Designing a minibinder against an Actinomycetota nitroreductase

The target was a nitroreductase from Actinomycetota: MDVREINKRVIAQYRAGAEIEGMRRDRLLLLTTTGRRSGAPHTTPMMFHRDGDRVLVIASNQGAPRHPEWYLNLSADPAVTVELGDETYSATAQPLRDEDYDRVWADITRRYPFFADHEKQAGRTIPVVALRRMP

The starting minibinder was: MKEKELLKEIKKIMKEILEEEFDPGSRKYVQPLFKQMYKDIKELAKEGDSLDEMEEKLEDRFAHDNAVAALLVFLLLERAKEAAKKQ

Computed backbone of the complex, before any changes:
């Protein structure tokens, strides 16, 4: 099994409305970013979180010291595409900052204490990115 | 299942998954994920968590932005639960 094929399978299952082994479809979205070196679209399935009417994604990379590639991509080009349930829309990726970040991170780590462990393991601030729907 | 017996079984299963499910070229991406999962399982087992209690916590921890990690949690826990039933 090639690890790159696992992502492709999950994407296909998500789009078909099928069950996904090891993941809950109702907790996922697909995020498409522009590759910062290639210019090509890169689609990544990930869990999302809600904060009021905002949709958030967390760039923990499982506690690794490097940011995930999708975060690096959206840092270079914040125009992204979101597939959430049966809806597809364009969004601007906006990393949270300052007091907004602090409040949200506190809520996230209270609900999911392991994110504090990821922050410690990574030795970096874990980005939280709002996916703001484009008009 | 006792903590030491569980951890032995988890290591055995991780090795089996690496060898049976993944191409040699892909194992270098899987091994670091398993290393992190093992640390987490050890902590949870030390706290007295059962396999069922661990499942939700591991899925939450690893199914955020990595489909490979999510599949690994699924495979690992399915095999670990089966092994525990045979005991």
């Amino acid at each position: 099994m090639d690890v790159r094929e696992i992502n492709k399978r999950v994407i296909a299952q998500y789009r078909a409305g099928a069950e996904i082994e090891g993941m809950r479809r109702d907790r996922l979205l697909l995020l498409t970013t522009t590759g910062r070196r290639s210019g090509a679209p890169h689609t990544t399935p990930m869990m999302f979180h809600r904060d009021g009417d905002r949709v958030l994604v967390i760039a923990s990379n499982q506690g690794a010291p490097r940011h995930p590639e999708w975060y690096l991509n959206l840092s270079a080009d914040p125009a992204v595409t979101v597939e959430l349930g049966d809806e597809t829309y364009s969004a601007t990726a906006q990393p949270l900052r300052d007091e907004d970040y602090d409040r949200v991170w506190a809520d996230i780590t209270r609900r999911y204490p392991f994110f504090a462990d990821h922050e410690k393991q990574a030795g970096r601030t874990i980005p939280v990115v709002a996916l703001r729907r484009m008009p | 299942m006792k903590e030491k017996e569980l951890l032995k079984e988890i290591k055995k299963i991780m090795k089996e998954i690496l060898e049976e499910e993944f191409d040699p070229g892909s194992r270098k991406y899987v091994q670091p994920l398993f290393k992190q999962m093992y640390k987490d399982i050890k902590e949870l087992a030390k706290e007295g968590d059962s396999l069922d209690e661990m499942e939700e916590k591991l899925e939450d921890r690893f199914a955020h932005d990595n489909a490979v990690a999510a599949l690994l949690v699924f495979l690992l826990l399915e095999r670990a639960k089966e092994a525990a039933k045979k005991q």

All structures and effects on binding were predicted by computer rather than measured.

1. D23E left computed binding about level with the starting design. In a binder loop, Asp23 made two kinds of hydrogen bond to the backbone of target Met1, through its own backbone and through its side chain. Glu23 kept only the first and lay near the like-charged target Asp2, suggesting that the side-chain bond mattered little.

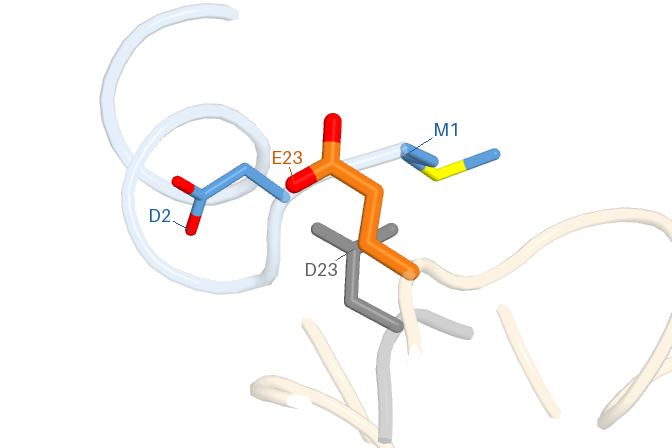
D23E beside target Met1 and Asp2, with the old side chain gray, the new one orange and target residues blue. In every panel, a dashed line is a polar contact in that particular model; a bond that most other predictions lack is treated as absent in the text.

2. R61E made no appreciable difference to the modelled interaction. Arg61, in the binder's third helix, had rested against target Phe114. The glutamate could not be placed reliably, so how the charge reversal was accommodated remained unclear.

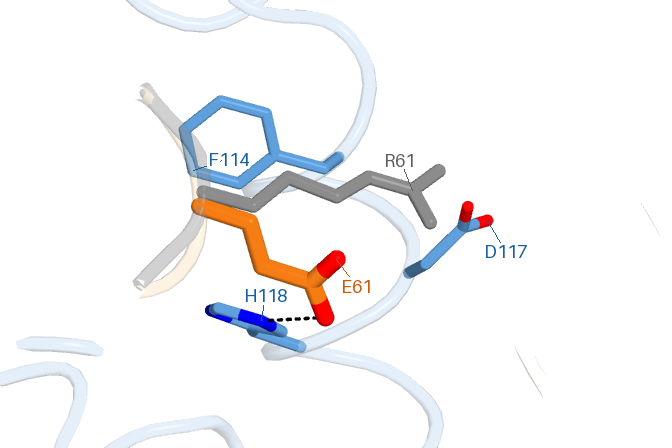
R61E with target Phe114, Asp117 and His118.

3. With A67E, computed binding held steady. Ala67, in the binder's fourth helix, touched target Val10. The longer glutamate also reached target Ile6, Asn7 and Pro45 and hydrogen-bonded to Asn7, while binder Ala70 met target Gly22. The cost of putting a charge among nonpolar side chains may have offset these additions.

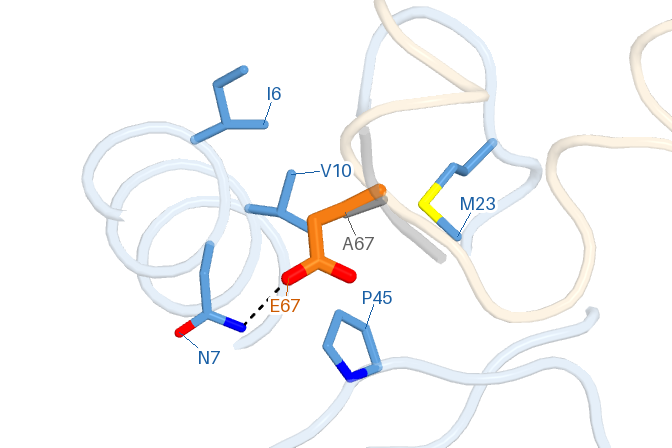
A67E among target Ile6, Asn7, Val10, Met23 and Pro45.

4. The double mutant F62H/A63L left the modelled interaction about as strong as before. In the binder's third helix, Phe62 had hydrogen-bonded to target Gln62 through its backbone, whereas histidine used its side chain. Leu63 settled against target Met23 and Leu28, which alanine had only grazed, but binder Asp65 lost its bond to target Gln62. Gains and losses may have cancelled.

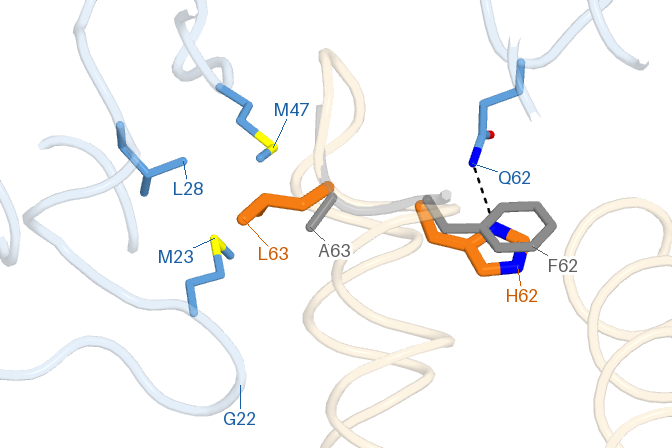
F62H/A63L with target Met23, Leu28, Met47 and Gln62.

5. Computed binding was essentially unmoved by E43D. Glu43, in the binder's second helix, had no persistent contact with the target, and the aspartate's placement was uncertain. Shortening such a side chain while keeping its charge probably disturbed little.

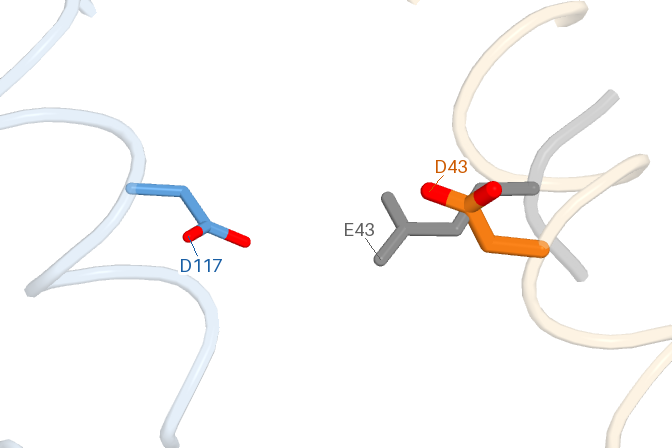
E43D and target Asp117.

6. N66R weakened the modelled interaction. Asn66, in the loop between the binder's third and fourth helices, had lain against target Gln62. A long, charged arginine may fit this turn poorly, though the prediction gave it no dependable position from which to judge.

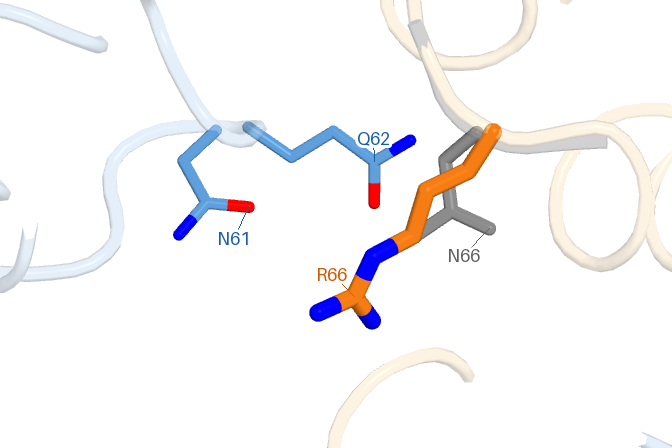
N66R with target Asn61 and Gln62.

7. D23K had no real effect on computed binding. Lysine lost the aspartate's side-chain hydrogen bond to target Met1 but preserved the bond between the backbones. Tolerance of either charge suggested that this binder position worked mainly through its main chain.

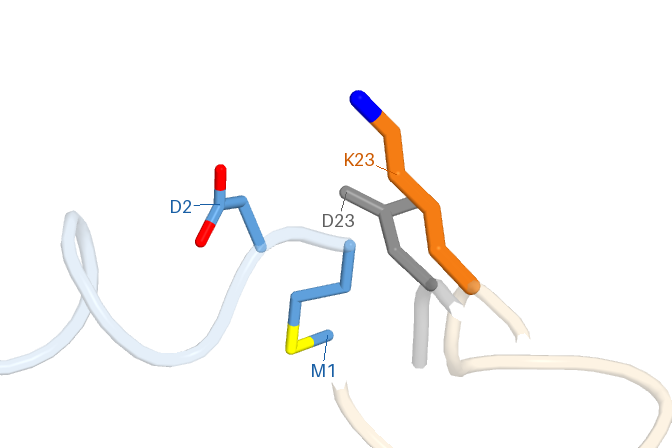
D23K beside target Met1 and Asp2.

8. The modelled interaction was about equally strong with D65I, so the starting design remained the best design so far. In the binder's loop, isoleucine leaned on target Gln62 where aspartate had hydrogen-bonded to it. Binder Phe62 and His64 lost their backbone bonds to target Gln62 and Met47, while binder Ala63 and His64 gained packing with target Met47 and Tyr112, respectively. The exchange appeared roughly even.

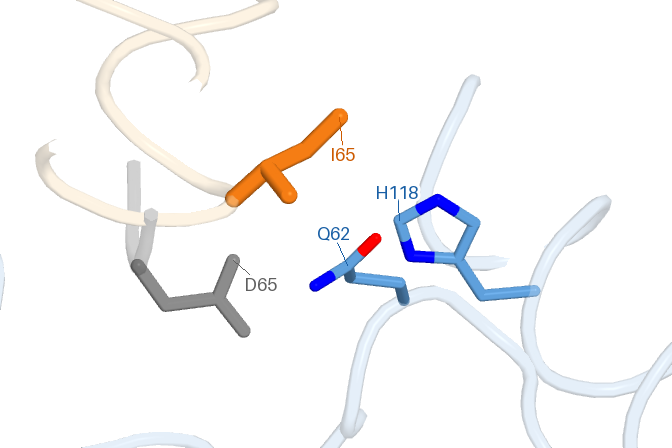
D65I with target Gln62 and His118, the old binder overlaid on the new pose.

9. H64Q made the modelled interaction stronger, and this mutant became the best design so far. Like histidine, the glutamine at the end of the binder's third helix lay against target Met47 and Phe115 and shared a backbone hydrogen bond with Met47. Its amide added a hydrogen bond to target His49, a plausible source of the gain. Elsewhere, binder Gln36 bonded to the backbone of target Gln62, while binder Asp65 lost its bond to that residue.

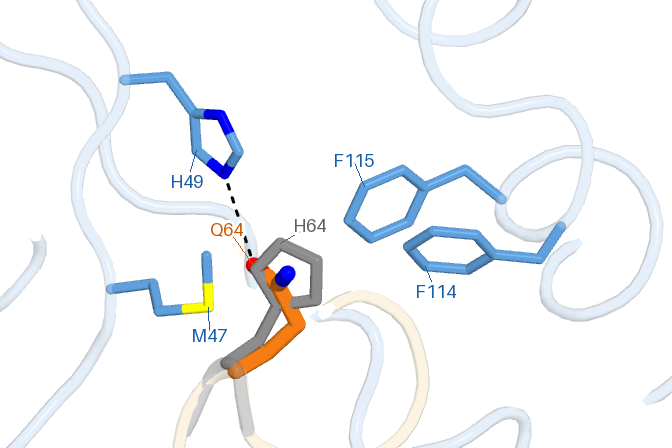
H64Q among target Met47, His49, Phe114 and Phe115.

10. Computed binding went down sharply when N66F was added to the H64Q design. Binder Asn66 now only brushed target Gln62, and the phenylalanine could not be located with confidence. Together with N66R, this suggested that the loop had little room for bulk, or needed the backbone shapes that asparagine readily adopts.

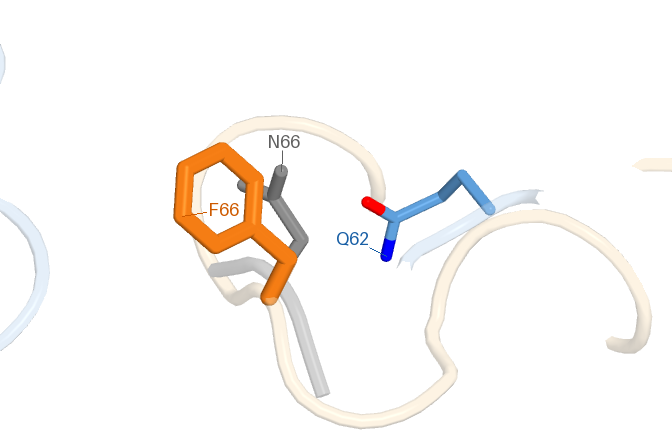
N66F and target Gln62.

11. D60E lowered computed binding. Asp60, in the binder's third helix, formed a salt bridge with target Arg27 and touched target Phe114. Glutamate lay against target Tyr112 and Phe114 but lost the bridge. Although the charge was conserved, one extra methylene apparently carried it out of position.

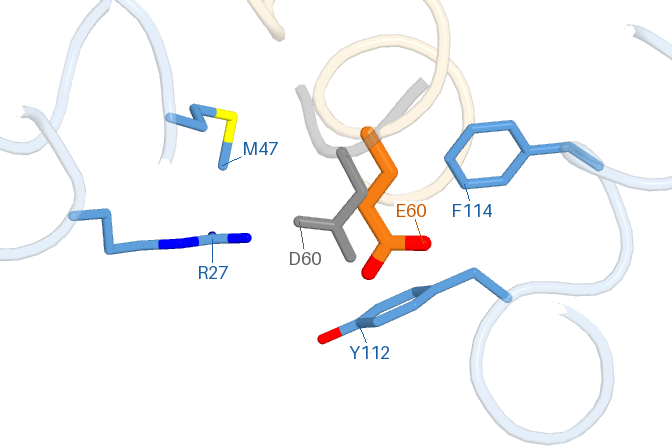
D60E with target Arg27, Met47, Tyr112 and Phe114.

12. With D23E/E59D, the modelled interaction became much weaker. Binder Asp23 had bonded to target Met1, whereas Glu59, in the binder's third helix, had no lasting target contact. Neither replacement was reliably placed, so contacts did not explain the loss. D23E had been harmless in the starting design, which cast suspicion on E59D or the combination without proving either responsible.

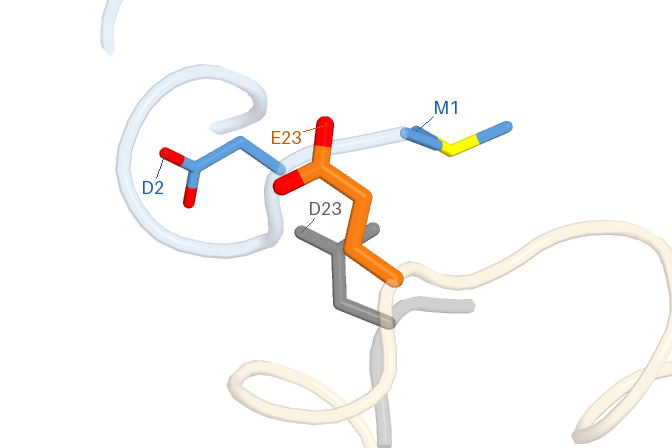
The D23E mutation of D23E/E59D, with target Met1 and Asp2.

13. A70G raised computed binding and was carried forward with H64Q. Ala70, in the binder's fourth helix, had pressed against target Met23, while glycine only skimmed target Gly22 and Met23. No new contact accounted for the improvement. Removing the methyl group may have let the helix settle more comfortably, despite glycine's usual cost to helix stability.

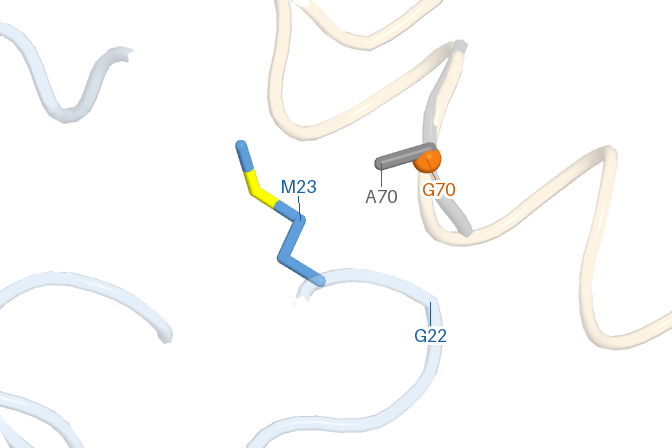
A70G beside target Gly22 and Met23.

14. D23E, tried alone on the H64Q/A70G design, left the modelled interaction much the same. The binder's glutamate kept the backbone bond to target Met1, exchanged the side-chain bond for packing against that residue, and approached the negative target Asp2. Again the backbone seemed to matter more than the side chain.

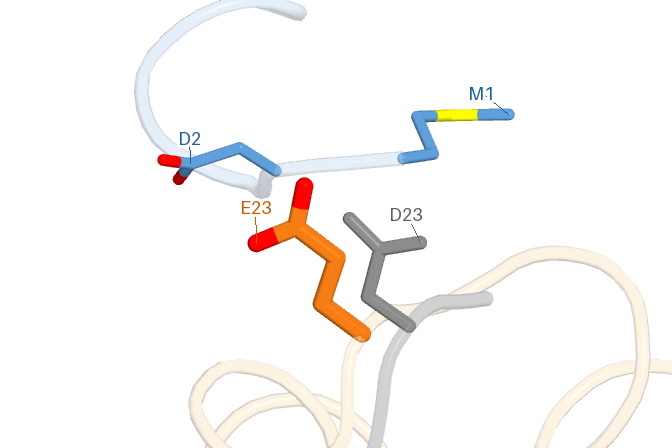
D23E next to target Met1 and Asp2.

15. On the same design, R61E produced no clear change in computed binding. Glutamate retained the arginine's contact with target Phe114 and added a hydrogen bond to target His118. Binder Glu59 and Asp60 also formed salt bridges with target Arg24. Such polar pairings compete with water, which may explain why they brought no net benefit.

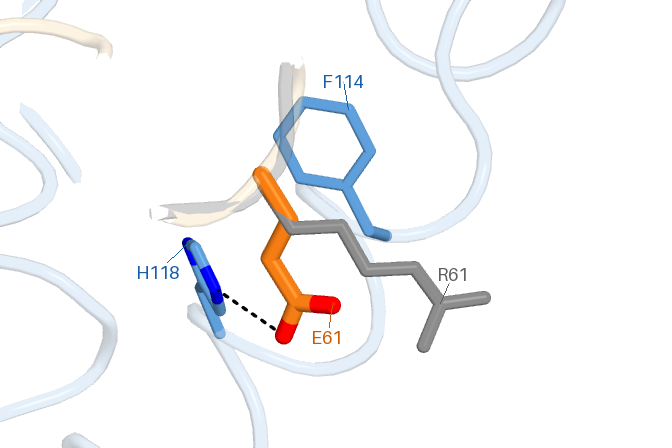
R61E with target Phe114 and His118.

16. The modelled interaction grew stronger with R61E/L71K, and both mutations entered the best design so far. Binder Glu61 still touched target Phe114. In the binder's fourth helix, Lys71 preserved leucine's packing against target Met1 and Ile6 and added a salt bridge to target Glu21, although it neared the positive target Arg9 and binder Phe74 lost touch with target Gly22. Since R61E alone had been neutral, L71K probably drove the gain, at least alongside Glu61. Lysine offered both a nonpolar stem and a charged tip.

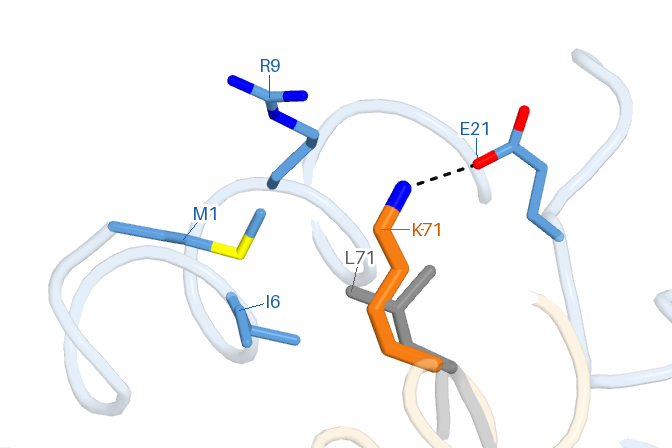
The L71K mutation of R61E/L71K, with target Met1, Ile6, Arg9 and Glu21.

17. Computed binding went up with A63T, which was also kept. Binder Ala63 had touched target Met23; threonine maintained that contact, reached target Met47 and formed a backbone-to-backbone hydrogen bond with it. A modestly larger side chain may have seated the third helix better against this target strand. Other contacts shifted too: binder Ser26 gained a hydrogen bond to target Asp2, for example, while binder Gln36 lost its bond to target Gln62.

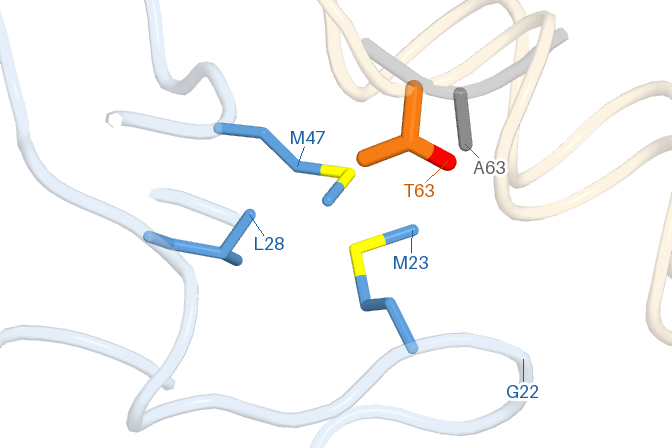
A63T among target Gly22, Met23, Leu28 and Met47.

18. E59R/E61A greatly weakened the modelled interaction. Binder Glu59 had come to rest against target Gly22, whereas arginine put a positive charge near target Arg24. Binder Ala61 still touched target Phe114 but lacked the glutamate's packing and hydrogen bond with target His118. Repulsion and the lost bond could both have contributed, and this mutant did not separate them.

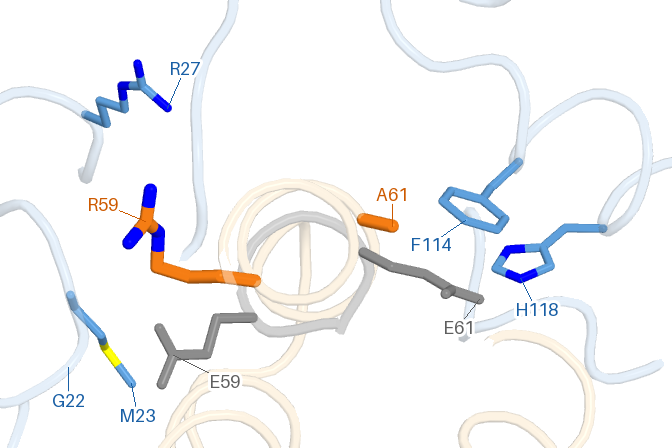
E59R/E61A with target Gly22, Met23, Arg27, Phe114 and His118.

19. Q36K increased computed binding and was retained. Gln36, in the binder's second helix, had by then been hydrogen-bonded to target Gln121. Lysine gave up that bond and made only glancing contact with target Gln62, His118 and Gln121. These contacts did not explain the gain, though a longer-range electrostatic effect was possible.

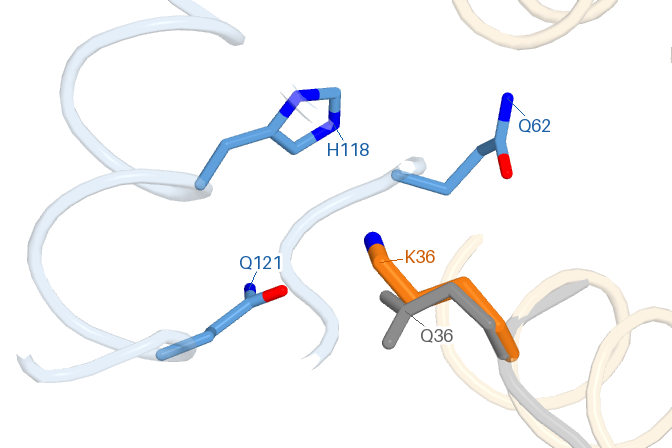
Q36K with target Gln62, His118 and Gln121.

The best design overall carried Q36K/R61E/A63T/H64Q/A70G/L71K. Its modelled interaction was far stronger than that of the starting design, and its interface was predicted with confidence.

Its sequence was: MKEKELLKEIKKIMKEILEEEFDPGSRKYVQPLFKKMYKDIKELAKEGDSLDEMEEKLEDEFTQDNAVAGKLVFLLLERAKEAAKKQ

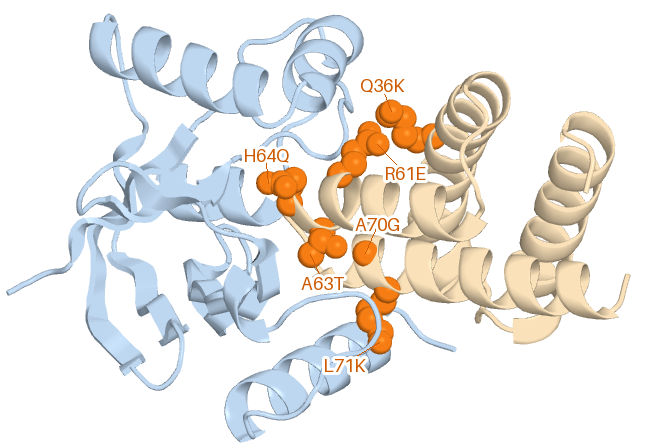
The final complex, with the target pale blue, the binder pale orange and side chains that differ from the start as orange spheres.

The predictions favored an interface built around the binder's third helix. At binder position 60, aspartate reached target Arg27 where glutamate did not. Threonine at 63 and glutamine at 64 both made backbone bonds to target Met47, with the glutamine's amide also reaching target His49. Binder Glu61 met target Phe114 and His118, although it gave no advantage alone.

On the binder's fourth helix, the predictions preferred glycine at 70, opposite target Gly22 and Met23, and lysine at 71. In the final model that lysine lay along target Ile6, Val10 and Met23 and hydrogen-bonded to the backbone of target Glu21 in place of the earlier salt bridge. Binder Glu21 and Asp23 held target Met1 through their backbones, and position 23 accepted either charge in single mutants. Lysine was favored at binder position 36, for unclear reasons.

The changes to avoid, by these predictions, were bulky residues at binder position 66, a longer acid at 60, and the pairs D23E/E59D and E59R/E61A. Both pairs replaced binder Glu59, making it prudent to keep, although it was never mutated alone.